# Swap by swap: a minibinder for a Clostridium IS200-like transposase

The target is the transposase IS200-like protein from Clostridium.

Target sequence: MVTPKRIWFPGATYHITARGNRKQEIFRDKQDFIVYLAILKDCLEYYKDDKYEIIAYCLMTNHVHILIKTTVREISDFIQRLHSMYARYFNKKYNYVGHLWQDKFYAELIKSNKQMLDTSRYIHLNPAKAKIVKKPEEYKWSSYAMYIGKREEKIISTEMVLSLFEELTYYGQNDNDYGNNKAHKKARKKDHKNNQNNNECMKRERELYRRYVETYFETSSEVQPKNGCTSEEDPKNGCTSEAQ

Starting binder: MNYLKFFLNILEVFLDIEGEDLSPEERDEQFEWYFEQHNKLYGVDLEKQGYSIEDLQKVVDELRKQ

No experiment stands behind the structures or binding outcomes here; all are computed predictions.

## Tyr34 to Phe

Should the binder swap Tyr34 to Phe, its affinity for the target is predicted to hold steady. Tyr34, on the binder's second helix, rests against target Gln31. Phenylalanine, the same ring without the hydroxyl, keeps that contact and adds target Ile34, while binder Glu18 loses its packing against target Lys140. The hydroxyl seems dispensable, and the starting design remains the running best.

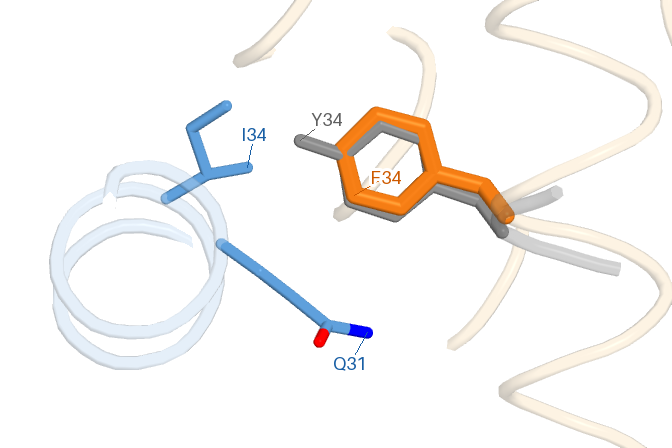
Binder Tyr34 (old side chain, gray) to Phe (new, orange), with target Gln31 and Ile34 in blue. Only one of the repeated predictions is pictured each time, with dashes for its possible hydrogen bonds; the discussion ignores those that don't recur across predictions.

## Leu41 to Ser

With Leu41 to Ser introduced, predicted affinity falls. Leu41, also on helix 2, lies against target Tyr89, Lys92 and Lys93, and its backbone hydrogen-bonds to Lys92. Serine keeps only that bond. A small polar side chain probably cannot replace leucine against an aromatic ring and the greasy stems of lysines, even though binder Met1 and Lys40 pick up contacts.

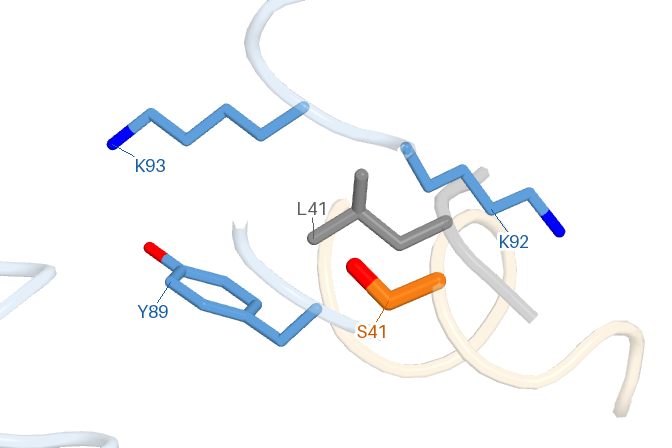
Binder Leu41 to Ser, beside target Tyr89, Lys92 and Lys93.

## Leu41 to Tyr

As for Leu41 to Tyr, this design is predicted to bind more loosely than the running best. Tyrosine retains leucine's contacts with target Tyr89, Lys92 and Lys93, including the backbone hydrogen bond, and binder Met1 now reaches target Met85. The contacts do not explain the drop, although the larger, rigid ring may fit less comfortably.

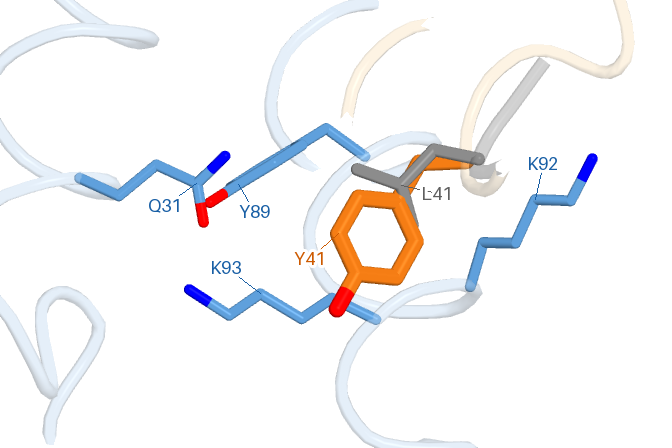
Binder Leu41 to Tyr, with target Gln31, Tyr89, Lys92 and Lys93.

## Val13 to Ile

Should the binder carry Val13 to Ile, its affinity is expected to stay about level. On helix 1, Val13 sits in a hydrophobic patch formed by target Ile34, Leu37 and Ala38. Isoleucine, one carbon larger, also reaches target Ile155. Meanwhile, target Lys154 gains a salt bridge with binder Glu12 but comes close to the like charge of binder Arg64. These effects may cancel, and valine stays.

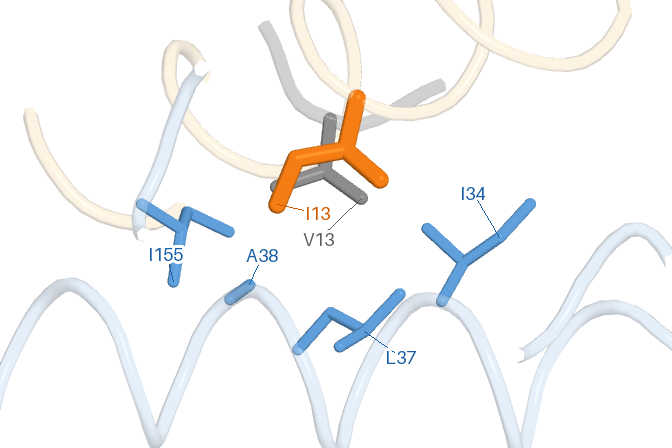
Binder Val13 to Ile, among target Ile34, Leu37, Ala38 and Ile155.

## Asp16 to Glu

With Asp16 to Glu in helix 1, modelled affinity drops. Both acids lean against target Lys154, so the longer side chain finds no new partner. Binder Glu18 loses its packing against target Lys140, but that also happens with Tyr34 to Phe at no evident cost. The cause remains unclear, and aspartate stays.

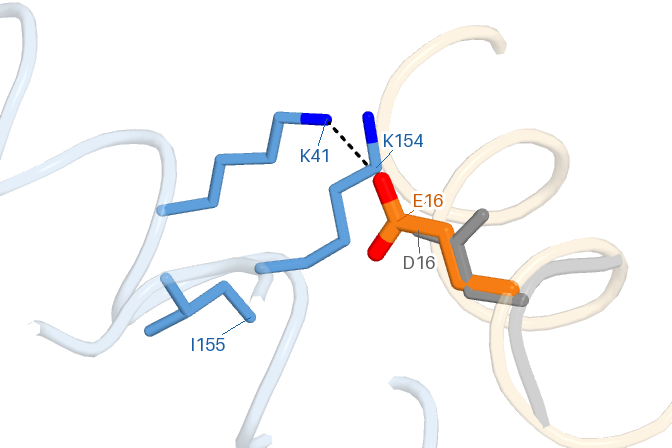
Binder Asp16 to Glu, near target Lys41, Lys154 and Ile155.

## Gln37 to Pro

For Gln37 to Pro, the prediction is much looser binding. Binder Gln37 only grazes target Gln31, yet the proline design cannot be placed reliably on the target. Proline lacks the backbone NH that a helix uses for hydrogen bonding, so it probably distorts helix 2. A residue can contribute little contact and still matter to the fold.

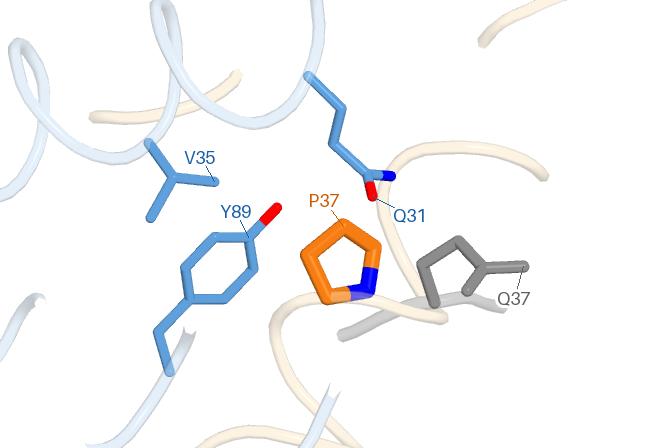
Binder Gln37 to Pro, with target Gln31, Val35 and Tyr89.

## Glu18 to Arg

Should the binder swap Glu18 to Arg, its affinity is predicted to fall sharply. Glu18, on helix 1, lies against target Lys30 and Lys140 and forms a salt bridge with the latter. With arginine, no trustworthy complex emerges. The likely reason is electrostatic: a positive side chain now faces lysines that previously had a negative partner.

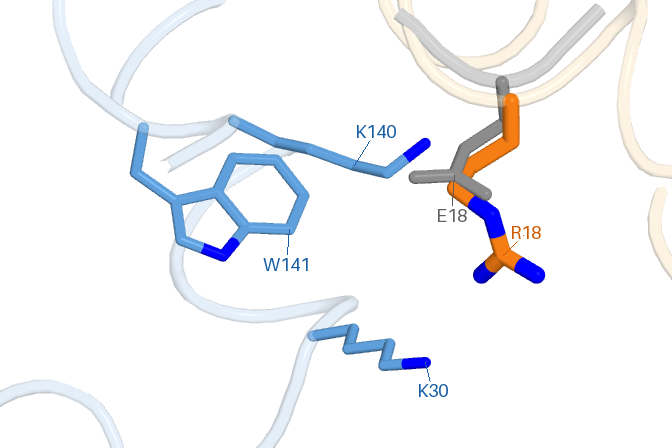
Binder Glu18 to Arg, beside target Lys30, Lys140 and Trp141.

## Val13 to Gly

With Val13 to Gly introduced, computed affinity falls steeply. Valine covers target Ile34, Leu37 and Ala38, whereas the glycine design has no dependable bound structure to inspect. Glycine offers this patch no side chain and also tends to destabilize helices, so both packing and folding could suffer. The starting design is still the running best.

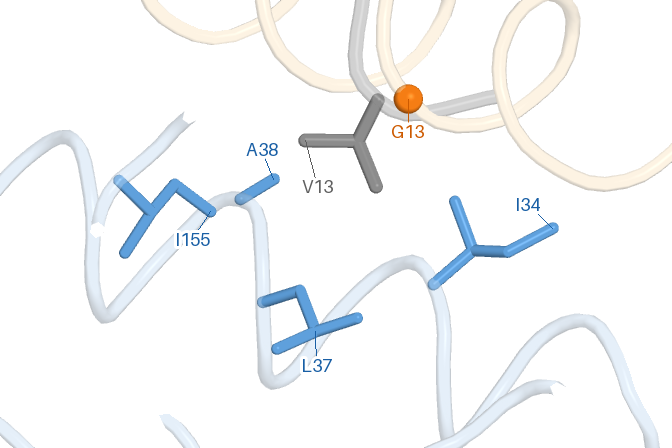
Binder Val13 to Gly, with target Ile34, Leu37, Ala38 and Ile155.

## Phe6 to Leu

In the case of Phe6 to Leu, the binder is predicted to hold the target far more tightly. From helix 1, both side chains touch target Ala38 and Ile39. The differences appear a turn along the helix, where binder Asn9 gains a hydrogen bond to the backbone of target Ala38, and binder Ile10 meets target Val35. Leucine is still hydrophobic but less bulky, which may let the helix settle closer. This design becomes the running best, and Leu6 carries forward.

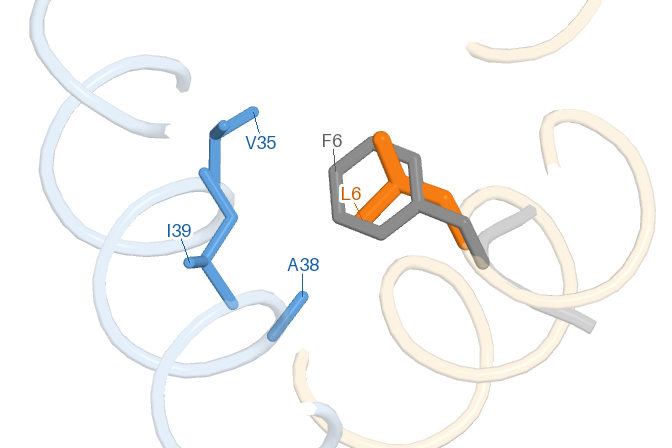
Binder Phe6 to Leu, facing target Val35, Ala38 and Ile39.

## Glu36 to Asp

Should the binder carry Glu36 to Asp, its predicted affinity will hardly move. Neither acid makes a lasting contact with the target from this spot on helix 2. Shortening the side chain while preserving its charge seems to matter little here, and the running best keeps glutamate.

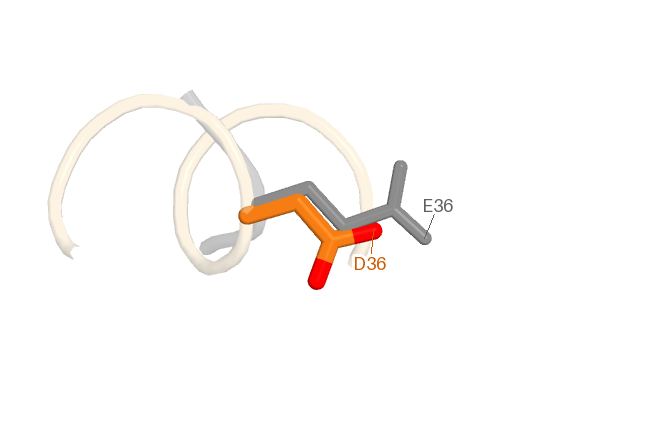
Binder Glu36 to Asp, with no target residue close enough to draw.

## Lys5 to Arg

With Lys5 to Arg in helix 1, modelled affinity holds steady. Lysine both nestles against target Glu45 and forms a salt bridge with it; arginine keeps just the bridge. Binder Asn9 trades its hydrogen bond to the backbone of target Ala38 for one to Glu45. Either positive side chain appears adequate, and lysine stays.

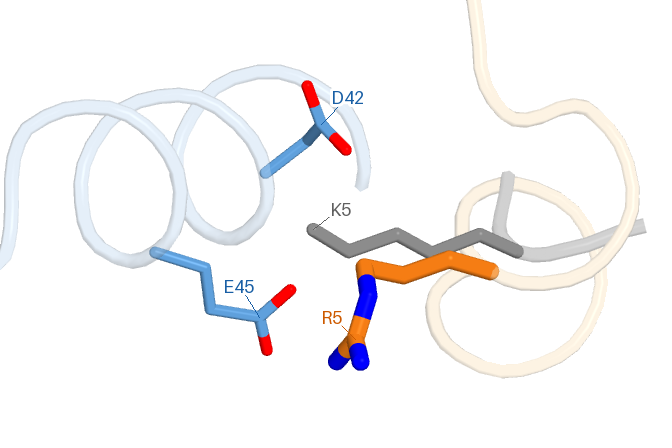
Binder Lys5 to Arg, near target Asp42 and Glu45.

## Val13 to Trp

As for Val13 to Trp, the binder is expected to grip more loosely than the running best. Tryptophan keeps valine's contacts with target Leu37 and Ala38 but gives up Ile34. It also hydrogen-bonds to the Leu37 backbone and reaches target Met146, Lys154 and Ile155, while binder Glu12 and Asp16 gain salt bridges to Lys154. The added contacts do not account for a decline; perhaps the bulky ring strains a fit that suits valine and isoleucine.

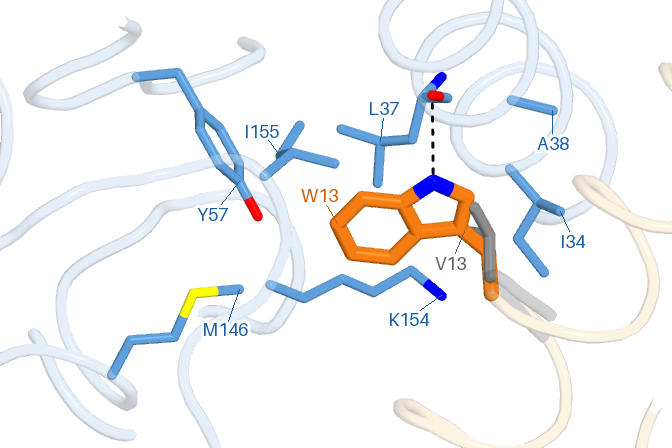
Binder Val13 to Trp, among target residues including Ile34, Leu37, Met146, Lys154 and Ile155.

## Gln37 to Glu

Should the binder swap Gln37 to Glu, its affinity is predicted to remain much the same. Both residues merely brush target Gln31, and binder Asn9 gains a hydrogen bond to target Glu45. The swap is not kept, but tolerance of a helix-friendly replacement supports the idea that proline's problem here lies in the backbone.

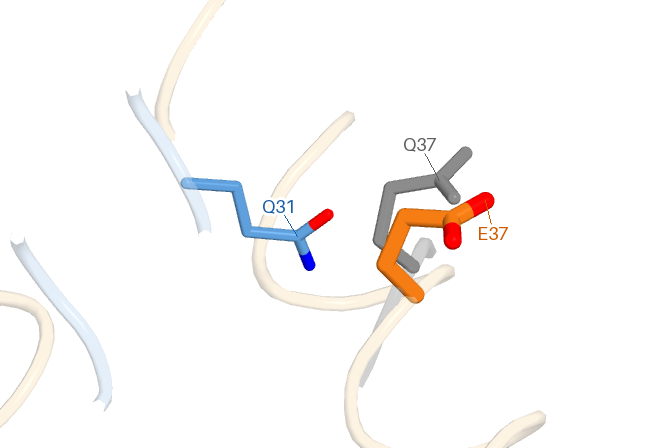
Binder Gln37 to Glu, beside target Gln31.

## Leu41 to Ile

With Leu41 to Ile introduced, predicted affinity rises. Leucine touches target Tyr89, Lys92 and Lys93. Isoleucine lets go of Lys92, while the neighbouring binder Tyr42 comes to rest against Tyr89. Isoleucine matches leucine in size and hydrophobicity but branches closer to the backbone, which may make room for that neighbour. The new running best carries both Leu6 and Ile41.

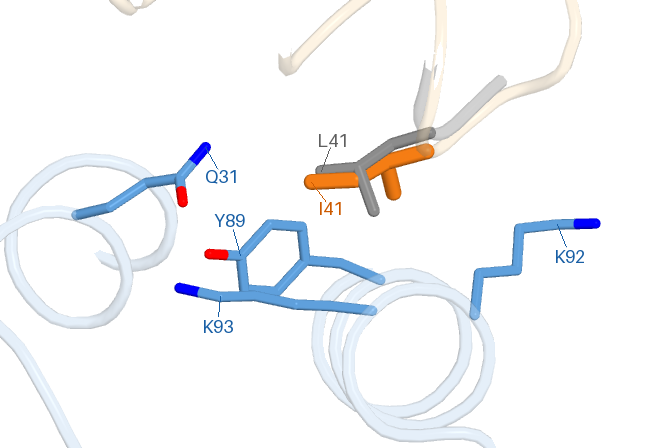
Binder Leu41 to Ile, with target Gln31, Tyr89, Lys92 and Lys93.

## Lys5 to Arg, alongside Ile41

For Lys5 to Arg on this updated binder, predicted binding is about that of the running best. Once again, arginine preserves the salt bridge to target Glu45 without lysine's close packing. The repeat suggests that charge matters more than exact shape here. Lysine is retained.

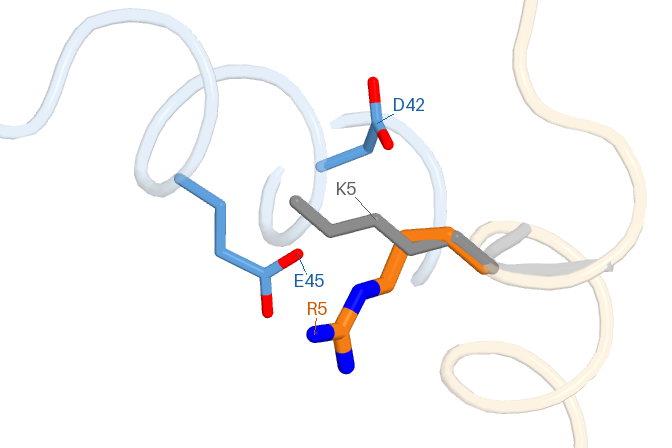
Binder Lys5 to Arg, with target Asp42 and Glu45.

## Asp21 to Glu

Should the binder carry Asp21 to Glu, its affinity is expected to hold level. Asp21, on helix 1, has no steady partner on the target, whereas the longer glutamate forms a salt bridge with target Lys140. That lysine already pairs with binder Glu18, so another acid may add little. The running best is unchanged.

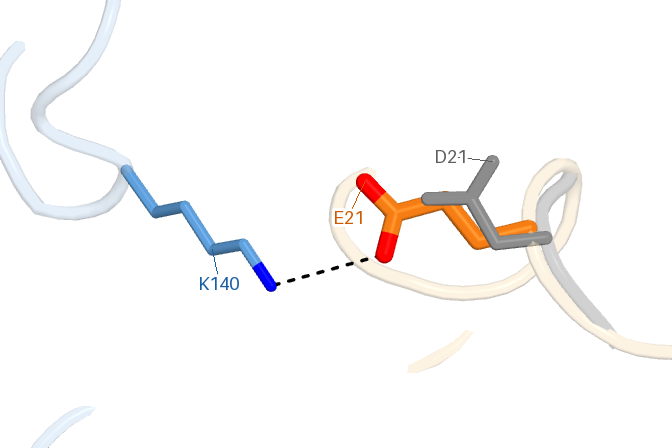
Binder Asp21 to Glu, near target Lys140.

## Leu63 to Lys

With Leu63 to Lys in helix 3, computed affinity stays about the same. Neither side chain engages the target consistently. Elsewhere, binder Glu18 loses its salt bridge to target Lys30, which hints that this particular pairing is expendable. The swap is not carried forward.

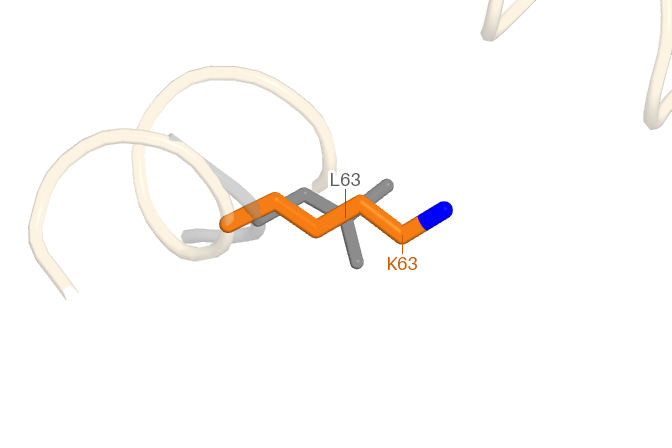
Binder Leu63 to Lys, with no target residue near enough to show.

## Ile41 to Trp

As for Ile41 to Trp, the design is predicted to bind far more loosely. Isoleucine sits against target Tyr89 and Lys93. Tryptophan keeps Tyr89 but exchanges Lys93 for target Val35, and binder Glu18 loses its packing against target Lys140. Taken with the serine and tyrosine designs, this suggests a site suited to a medium-sized aliphatic side chain. Isoleucine stays.

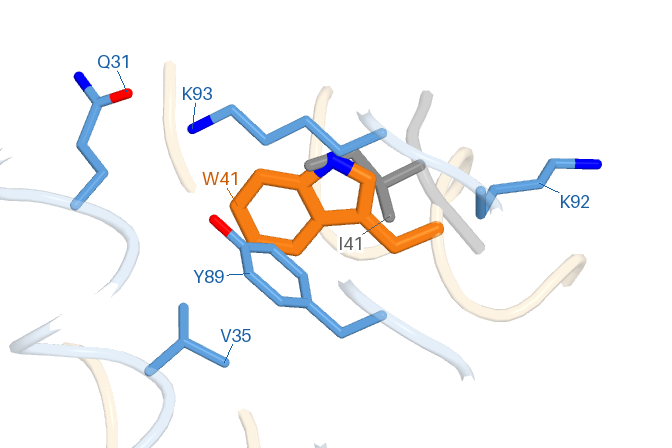
Binder Ile41 to Trp, with target Gln31, Val35, Tyr89, Lys92 and Lys93.

## The overall best: Phe6 to Leu with Leu41 to Ile

The best design combines these two swaps. It is predicted to bind far better than the starting binder, and its interface is modelled with confidence.

Final binder: MNYLKLFLNILEVFLDIEGEDLSPEERDEQFEWYFEQHNKIYGVDLEKQGYSIEDLQKVVDELRKQ

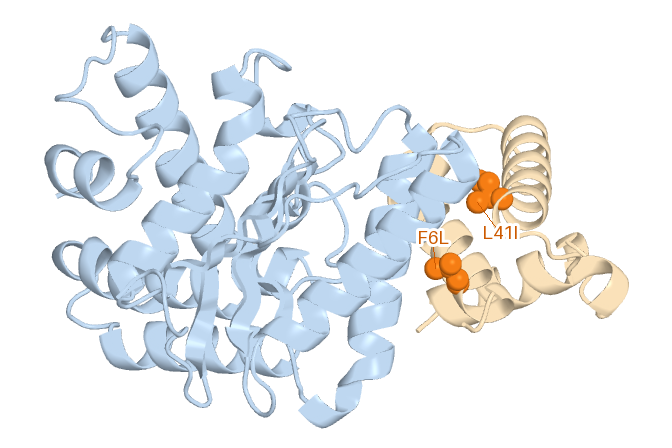
The whole final complex, with the target pale blue, the binder pale orange, and binder Leu6 and Ile41 as orange spheres.

## What this target wants from a binder

The predictions favor a hydrophobic face on helix 1, where binder Leu6, Ile10, Val13 and Phe14 cover target Ile34, Val35, Leu37, Ala38 and Ile39. Leucine does far better than phenylalanine at position 6, and position 13 takes valine or isoleucine. Along the same helix, binder Asn9 hydrogen-bonds to target Glu45 and the Ala38 backbone, while binder Ile17 meets target Lys140 and Trp141.

On helix 2, they favor isoleucine at position 41, which joins binder Tyr42 against the patch of target Tyr89, Lys92 and Lys93. Binder Trp33, Tyr34 and Gln37 gather around target Gln31, with conservative swaps tolerated at 34 and 37.

Around these patches, the predictions favor complementary charges: lysine or arginine at binder position 5 for target Glu45, aspartate rather than glutamate at 16 beside target Lys154, and glutamate at 18 for target Lys30 and Lys140.

They argue against reversing the charge at binder position 18, putting proline at 37, shrinking 13 to glycine or 41 to serine, and placing large aromatic rings at 13 or 41. Extra contacts alone are a poor guide here: both predicted gains come from mid-sized hydrophobic side chains that add no partners of their own but seem to help their neighbours reach the target.